Arginine-rich loops beside a stretch of prolines and other nonpolar residues pose a mixed chemical problem: a binder must accommodate positive charge, greasy side chains and exposed backbone all at once. This site lies on Na(+)-translocating NADH-quinone reductase subunit A from Limimaricola, and the binder was a helical miniprotein of 83 residues.

Target sequence: MVRLEASDLPGLRPVACIEEGAEVVPGTPVMHDRARPEIRVVATVAGRVERVETGLGRRAVRVVIRPEGRAMAVPATAAGDTRDVMLAHGIWPDLRTRPFGRVPDPEARPKAILVNALDGAGVAAAQGAPRALGHGLRALCDLTEGPVILCQHGGVALIPAEGRIEIDTAAPRHDGMAFRLRRRCSVAHGGEVWILDVQSAIALGRLRGEGLFDTTRLVEIVAASGEVVGLHRMALGADLADAIEEAGWPRPVSRSLRRNESRIDPRHEPGPPSEQVLGPIVPVPALTATLPMRLRAIPLLRALQIGDAEAARRHGCLDLVEEDMRAASAICASGANYGALLRRVLDELEAGG

Starting binder: MTFEEALKELAEEVKFVIKEELPFLSDEIREEFFNKLLETIDSLNWWIQNPPKDEEEQKKLVKEFEDYFNMLVEDVRYYRSLQ

Co-folded model of the target and the binder:
């Protein structure tokens, strides 16, 4: 089963735009934002819509597709403006703003775009598709007057710099995108930066340079030891159960691949969310290591637990999004869902609080 | 060596790195490592005041802090080598 989640669209209020029983192909719209219907989620596999789940106010919760055939790139028309291509093909929702971690307004222009190539799956994808990566980065230059910065670890550049495309290799070996954001394109003094995963840039490049719509991603599956034991190609929304079973995880996990996710690690898989955060925060090194070098983890996590948005901001929460909190949620003895807590704080700060 | 003595010794090693190695980094990189090293000291002090009851847990925790500290030092020295 492929599950396309409305919760994967921060800042949006999606509604379903397809009915149960409908046949779909990669690119068929299945949800779109109520206020801005050009922001769409598309089917990532050929198949049939098995279920459309809705919540309060007829909000979409998820669309479930029964695949008919294998996930593969399909021919697509990619003429036109980069923004329109990304909207039409459901790539736009892979973009995340900083601060606040939203899907960007289609009419907005960021001061820069950072492209995340920090994990092994992203590096492997880039090495396998250097021309598509180039096309994607050039297309992203249409969205901003500032730089498009490919963020990778040290070593040989994955692609040559050109024009406004820059390559950032100068960072701590254990850093993340928050460090790159602060150093290259700080948002502390206003403005907006967009972050996109390198594999989404490659998908855009395949559309623009090859006429192919690729809804698959490479995903590293990690054993409990921390060793990468599998590299899988999966459609967005694909069920993770088989890959997790093959990796020998100590407990089964029932979920689907989310946007911008390329590494599945049991040490970073949170347990069921708690409605209340009641346990103490125990400052073990594994916990503090889950957050960026710049940030003092324990004060931030404490601020999130009590909902102190101003303290969270002082401790750097504007550099972060929900995905950055998965490991801390999995490791922290408190049982807190820091992704959810961060979202509440970010919403409050965005509204002016 | 007791649990408390081991953590106090490690805290002194962290302070040594702050004092003797961080000044050779650029201001921005130095600030990043300073924050994590300071948090490590704060965490060590917390555990000195809240020791685990089990001796095996104490040994495991000391090892975890040592490994984390050694990782941070390796990164500091890497950045020094780039200066």
């Amino acid at each position: 089963m492929v599950r396309l989640e409305a919760s994967d669209l921060p800042g949006l209020r999606p509604v379903a735009c397809i009915e149960e029983g409908a046949e779909v192909v990669p690119g068929t719209p299945v949800m779109h934002d109520r206020a801005r219907p050009e922001i769409r989620v598309v089917a990532t596999v050929a198949g049939r819509v098995e279920r459309v789940e809705t919540g309060l106010g007829r909000r979409a919760v998820r669309v479930v597709i029964r695949p008919e055939g294998r996930a593969m790139a399909v021919p697509a028309t990619a003429a036109g403006d980069t923004r329109d291509v990304m909207l039409a093909h459901g790539i736009w929702p892979d973009l995340r703003t900083r601060p606040f971690g939203r899907v960007p307004d289609p009419e907005a222009r960021p001061k820069a775009i950072l492209v995340n190539a920090l994990d092994g799956a992203g590096v492997a994808a880039a090495q396998g598709a250097p021309r598509a990566l180039g096309h994607g980065l050039r297309a992203l230059c249409d969205l901003t007057e500032g730089p498009v910065i490919l963020c990778q670890h040290g070593g040989v550049a994955l692609i040559p710099a050109e024009g406004r495309i820059e390559i950032d290799t100068a960072a701590p070996r254990h850093d993340g995108m928050a460090f790159r954001l602060r150093r290259r394109c700080s948002v502390a003094h206003g403005g907006e930066v967009w972050i996109l995963d390198v594999q989404s840039a490659i998908a855009l490049g395949r559309l623009r340079g090859e006429g192919l719509f690729d809804t698959t991603r490479l995903v590293e599956i990690v054993a409990a030891s921390g060793e990468v034991v599998g590299l899988h190609r999966m459609a967005l929304g694909a069920d993770l159960a088989d890959a997790i079973e093959e990796a020998g995880w100590p407990r089964p996990v029932s979920r689907s691949l989310r946007r911008n996710e390329s590494r599945i690690d049991p040490r970073h898989e949170p347990g069921p969310p708690s409605e209340q955060v009641l346990g103490p925060i125990v400052p073990v090194p594994a916990l503090t290591a889950t957050l960026p070098m710049r940030l003092r983890a324990i004060p931030l996590l404490r601020a999130l637990q009590i909902g102190d948005a101003e303290a969270a901001r002082r401790h750097g929460c504007l550099d972060l999004v929900e995905e950055d909190m998965r490991a801390a949620s999995a490791i922290c003895a408190s049982g807190a869902n820091y992704g959810a807590l961060l979202r509440r704080v970010l919403d409050e700060l965005e509204a002016g609080g | 060596m007791t649990f408390e003595e081991a953590l106090k010794e490690l805290a002194e090693e962290v302070k040594f790195v702050i004092k003797e190695e961080l000044p050779f980094l650029s201001d921005e990189i130095r600030e990043e490592f300073f924050n994590k090293l300071l948090e490590t000291i704060d965490s060590l002090n917390w555990w000195i005041q809240n020791p685990p009851k089990d001796e095996e847990e104490q040994k495991k925790l000391v090892k975890e802090f040592e490994d984390y500290f050694n990782m941070l030092v390796e990164d500091v020295r890497y950045y020094r080598s780039l200066q």

Every structure and binding outcome here was predicted from a model of the interface, not measured. Each step edited the parent, meaning the best design up to that point. Residues cited with numbers above 150 belong to the target, and all others to the binder.

## Step 1: D75Q

Asp75, on the binder's third helix, formed a salt bridge with target Arg173. With D75Q, predicted affinity was higher, and this variant became the parent. Gln75 lay against Pro172 and hydrogen-bonded to its backbone. Glu74 also let go of Arg173, while Glu31 and Glu32 gained salt bridges to Arg183 and Arg180, so the benefit may have come partly from a better-seated second helix.

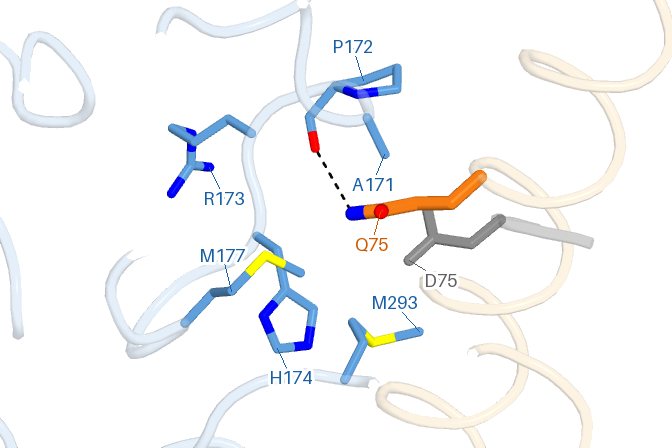
D75Q near target Pro172 and Arg173, with the old side chain gray, the new one orange and target residues blue. The close-ups each come from a single predicted structure, whose polar contacts are dashed; the discussion ignores those that don't recur across predictions.

## Step 2: D27L/E64D/L72D

Asp27 and Glu64 only grazed target Arg183 and Pro285, respectively, whereas Leu72 rested on Met293. Together the edits were expected to reduce affinity sharply. The complex could not be modelled reliably; a carboxylate beside nonpolar Met293 is a plausible cause, though L72D was never tested alone.

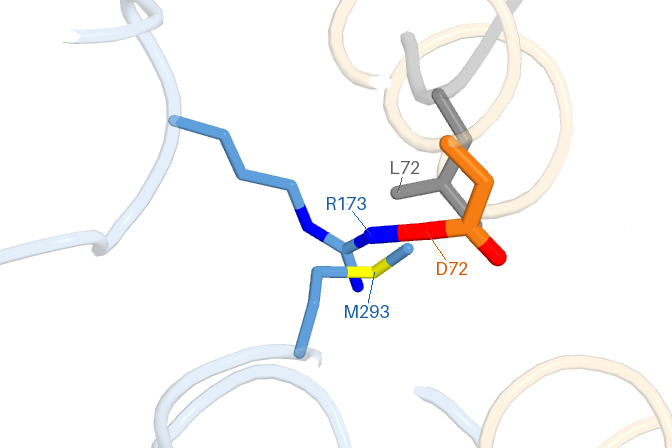
L72D beside target Arg173 and Met293.

## Step 3: K36M

Lys36, on the second helix, hydrogen-bonded to the backbone of target Thr288 and Leu295 and leaned on Met293. Methionine here gave far lower predicted affinity. It kept the Met293 contact but lost the hydrogen bonds, suggesting that lysine's ammonium group, a good donor to backbone carbonyls, was the valuable part.

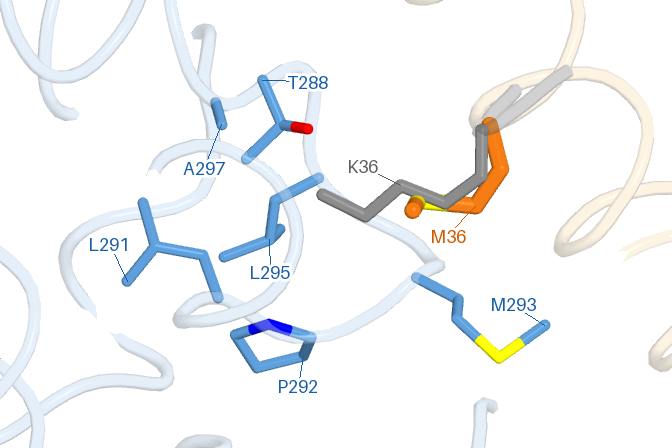
K36M among target Thr288, Met293 and Leu295.

## Step 4: M71R

Met71, on the third helix, lay against target His174. Arginine left predicted affinity about the same, and the parent was retained. Arg71 scarcely reached His174, so that contact probably contributed little.

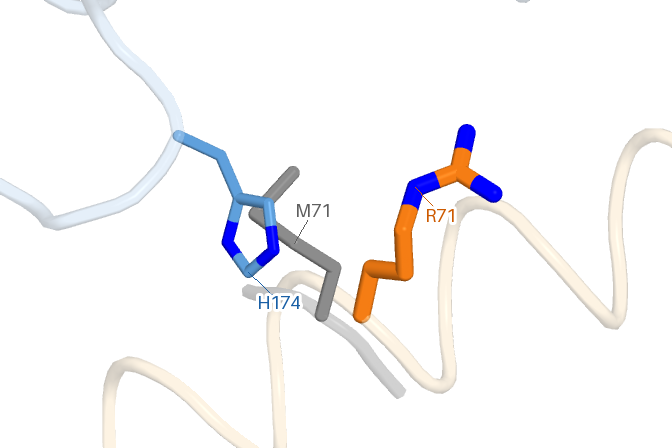
M71R next to target His174.

## Step 5: D27V/W46S/E64R

Trp46, on the second helix, covered target Val282 and Pro283, while Asp27 and Glu64 sat at the fringe of the interface. Predicted affinity fell steeply, and no dependable binding arrangement emerged. Serine's inability to cover a nonpolar patch may explain this, but the other edits could share the blame.

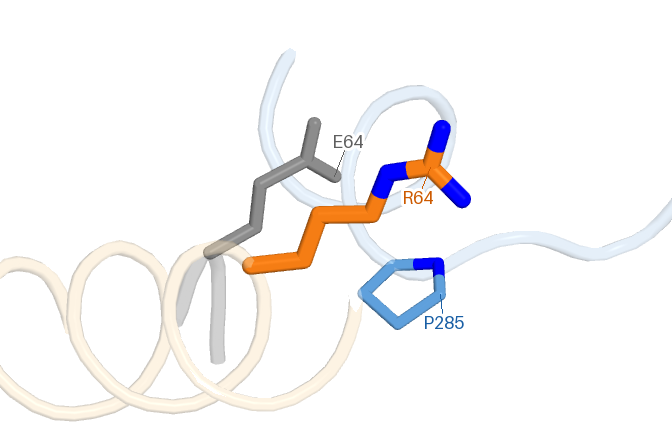
E64R near target Pro285.

## Step 6: I29E/F33Y/W47F

Along the second helix, Ile29 brushed target Arg180, Phe33 contacted Met293, and Trp47 touched Val282 while hydrogen-bonding to the Pro283 backbone. The combination was expected to enhance affinity and was carried forward. Glu29 formed a salt bridge with Arg180, Tyr33 stayed on Met293, and Phe47 spread across Val282, Pro283 and Val284. Charge pairing and broader nonpolar contact may both have helped, though their shares cannot be separated.

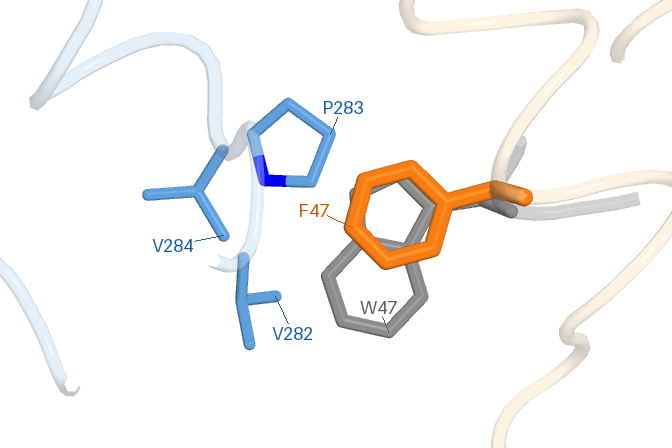
W47F against target Val282, Pro283 and Val284.

## Step 7: E29K/K36E/Q75M

Glu29 paired with target Arg180, Lys36 bonded to backbone groups between Thr288 and Leu295, and Gln75 engaged Ala171 and Pro172. Predicted affinity was much lower after these edits. Lys29 and Met75 found no lasting partners, and Glu36 kept only Met293. The charge reversals probably hurt, since lysine repels arginine and glutamate cannot donate hydrogen bonds to carbonyls.

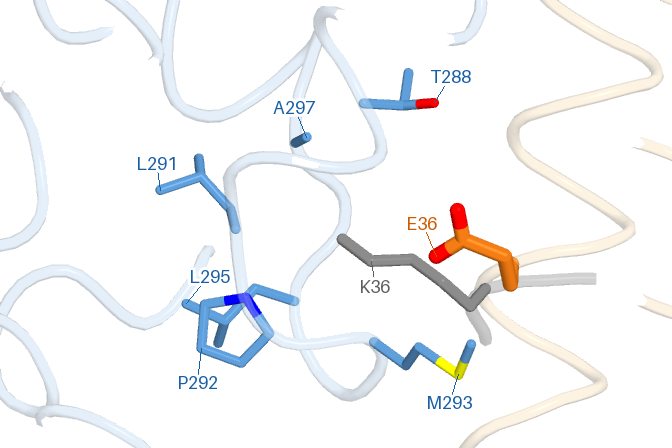
K36E with target Thr288, Leu291, Pro292, Met293 and Leu295.

## Step 8: E32N

Glu32 made a salt bridge with target Arg180 and nestled against Met293 and Arg294. Asparagine was expected to reduce affinity. Only the Met293 contact survived, and nearby Glu28 lost its hold on Arg182 and Arg183. A shorter, neutral side chain apparently suited this basic patch less well.

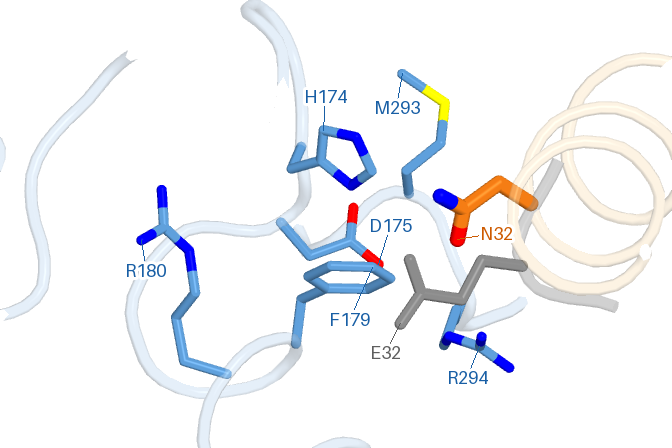
E32N near target Arg180, Met293 and Arg294.

## Step 9: E39L

Glu39, midway along the second helix, fitted against target Thr288, Arg296 and Ala297 and hydrogen-bonded to the backbone of Ala297 and Ile298. Leucine lowered predicted affinity greatly, keeping just a faint contact with Ala297. Backbone NH groups at the start of a helix welcome a carboxylate, and Glu39 likely capped such a spot on the target.

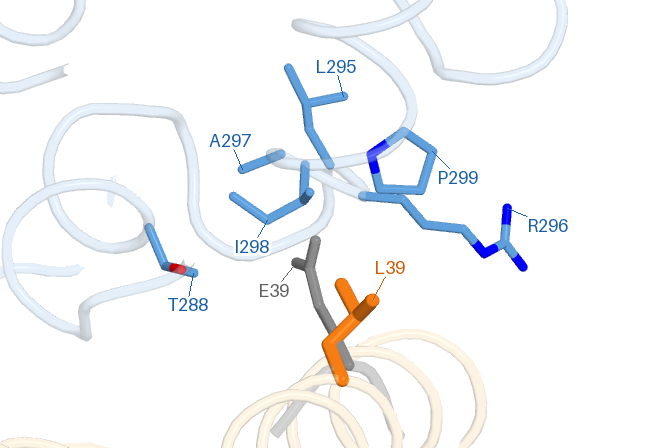
E39L beside target Arg296, Ala297 and Ile298.

## Step 10: E39N/W46K

In the parent, Glu39 held the backbone of target Ala297 and Ile298, and Trp46 lay over Val282 and Pro283. Replacing both was expected to reduce affinity severely. The binder's placement became uncertain, perhaps because a polar anchor and a nonpolar one were removed together.

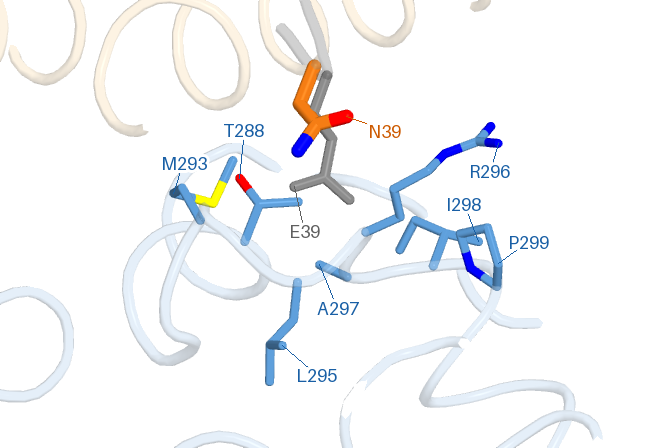
E39N near target Thr288, Ala297 and Ile298.

## Step 11: F65V

Phe65, on the third helix, rested on target Pro285. Predicted affinity was essentially unchanged with valine, and the edit was not kept. Val65 still reached Pro285, implying that a smaller nonpolar group sufficed.

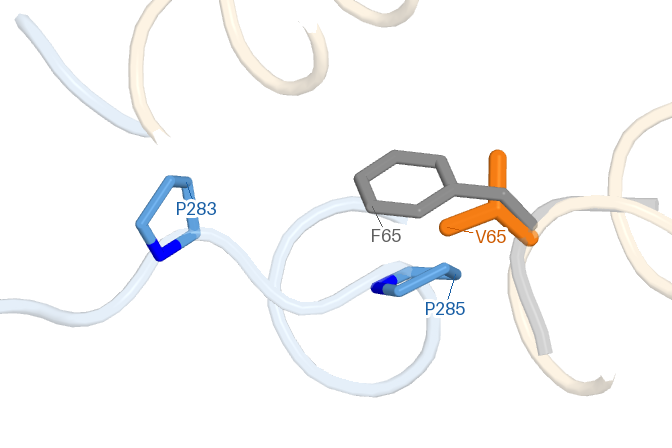
F65V with target Pro283 and Pro285.

## Step 12: L38W/E39A

Leu38 skimmed target Arg296, next to Glu39 and its backbone hydrogen bonds. This pair of edits gave far lower predicted affinity. Trp38 had no consistent partner, Ala39 hardly reached Arg296, and Lys36 lost its bond to Leu295, although Tyr78 gained contacts with Gly154 and Thr169. Given step 9, losing Glu39 was the likelier cause.

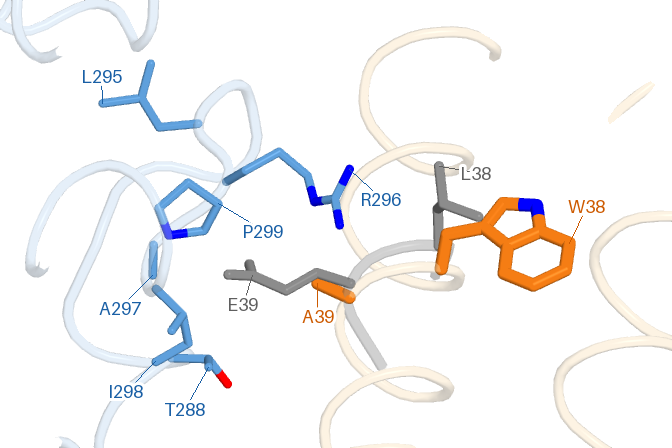
L38W/E39A near target Arg296, Ala297 and Ile298.

## Step 13: F16K/L38E

Phe16, on the first helix, had no persistent target contact, and Leu38 touched target Arg296 only lightly. Predicted affinity rose, making this variant the parent. The contacts do not explain why: Lys16 remained unengaged and Glu38 merely grazed Arg296. Longer-range attraction to that arginine is possible, but neither edit was isolated.

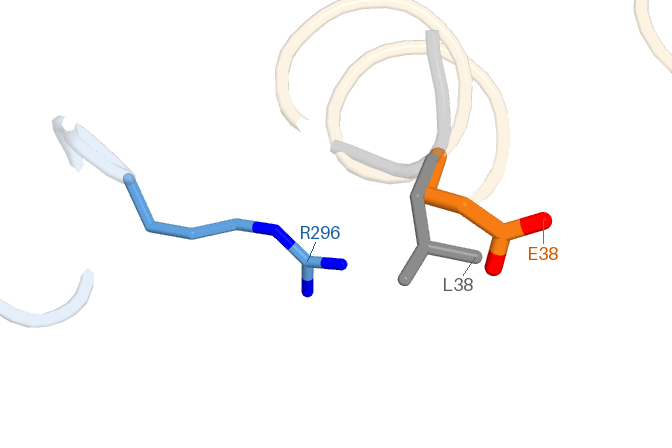
L38E beside target Arg296.

## Step 14: W46K

Trp46, still lying on target Val282 and Pro283, was now edited alone. Lysine was expected to reduce affinity. It gave up that packing and brought a positive charge close to Arg302, so both lost nonpolar contact and repulsion probably contributed.

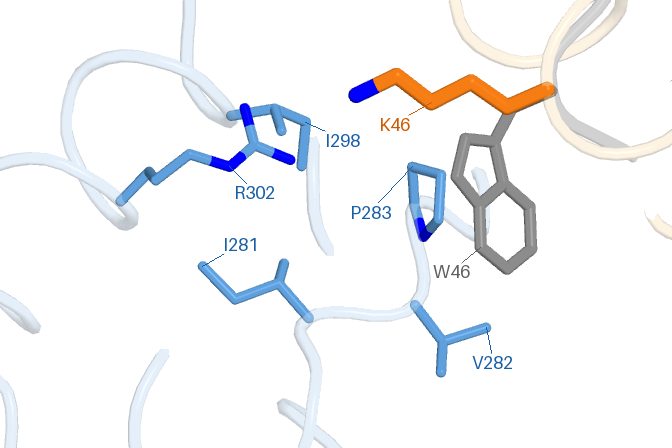
W46K near target Val282, Pro283 and Arg302.

## Step 15: N35Y

Asn35 hydrogen-bonded to the backbone of target Arg294 and also made a backbone hydrogen bond with Arg296. With tyrosine, predicted affinity was lower. Tyr35 leaned on Arg296 without those bonds, and the packing seemingly did not compensate, even with new backbone bonds from Lys36 and Ser43.

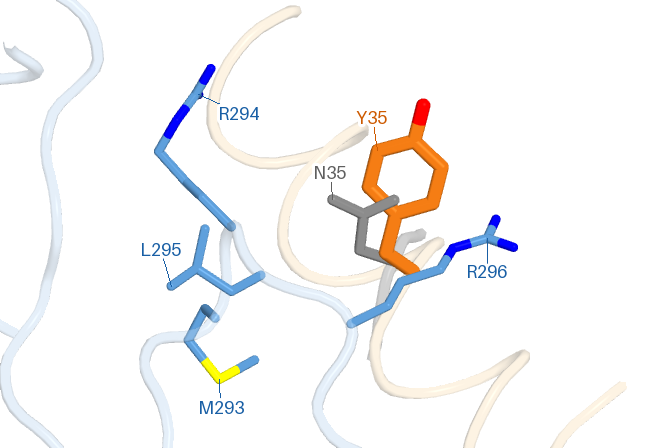
N35Y alongside target Arg294 and Arg296.

## Step 16: E28Y/E74D/Q75R

Glu28 formed salt bridges with target Arg182 and Arg294 and bonded to the Arg183 backbone; Glu74 had no stable partner, and Gln75 touched Ala171. A large drop in predicted affinity followed. Arg75 gained a salt bridge to Asp175 and a bond to the Arg173 backbone, but Tyr28 only brushed the target. Losing the Glu28 network may have outweighed those gains, though the edits were not separated.

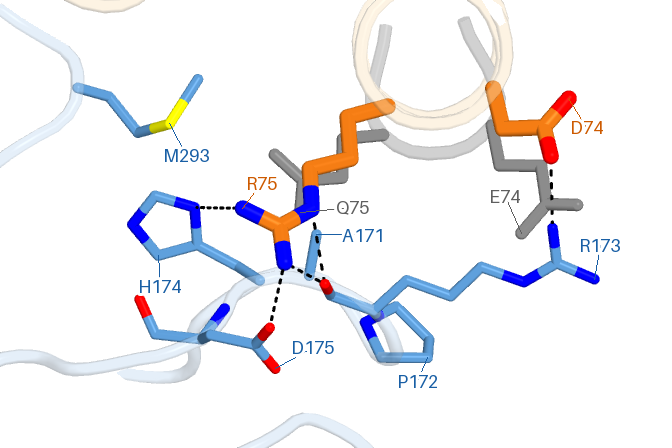
E74D/Q75R near target Arg173, His174 and Asp175.

## Step 17: E32W/Y33L/F65M

Glu32 bridged target Arg180 and Arg294, Tyr33 contacted Met293, and Phe65 met Pro285. These edits were expected to reduce affinity substantially. Trp32 touched Met293 and Arg294 without salt bridges, Leu33 disengaged, and Met65 stayed on Pro285. Glu28 also lost Arg182 and Arg183. Since position 65 had tolerated valine, the other two edits are the likelier causes.

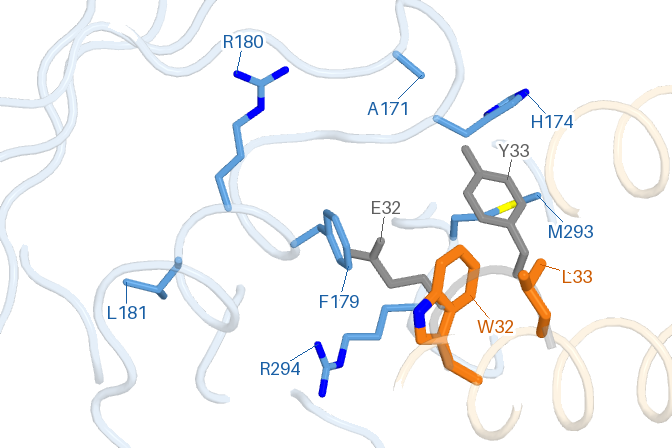
E32W/Y33L among target Arg180, Met293 and Arg294.

## The resulting design

The best design was the step 13 variant, carrying F16K/I29E/F33Y/L38E/W47F/D75Q, with far higher predicted affinity than the start.

Final binder: MTFEEALKELAEEVKKVIKEELPFLSDEEREEYFNKLEETIDSLNWFIQNPPKDEEEQKKLVKEFEDYFNMLVEQVRYYRSLQ

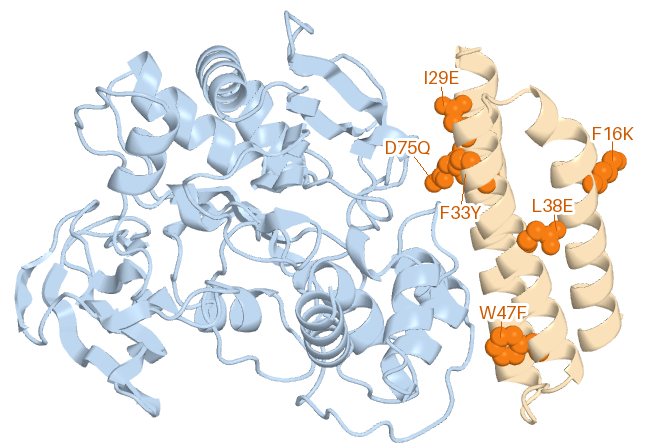
The whole final complex, with the target pale blue, the binder pale orange and side chains that differ from the start as orange spheres.

For this target, the predictions favored a second helix that matched each region in turn. Glutamates at binder positions 28, 29, 31 and 32 faced target Arg180, Arg182, Arg183 and Arg294, and Asp42 paired with Arg296. Asn35, Lys36 and Glu39 supplied hydrogen bonds to exposed backbone, with the latter two especially costly to replace. Aromatic Trp46 and Phe47 covered the patch from Val282 to Val284, while Tyr33 and the third helix's Leu72 met Met293. Elsewhere on the third helix, glutamine was preferred to aspartate at 75, and positions 65 and 71 each tolerated a change.

The predictions argued against removing negative charge near the arginine cluster, placing positive charge beside Arg302, or trading backbone hydrogen bonds for nonpolar bulk. Less certainly, they also disfavored a charged residue at binder position 72.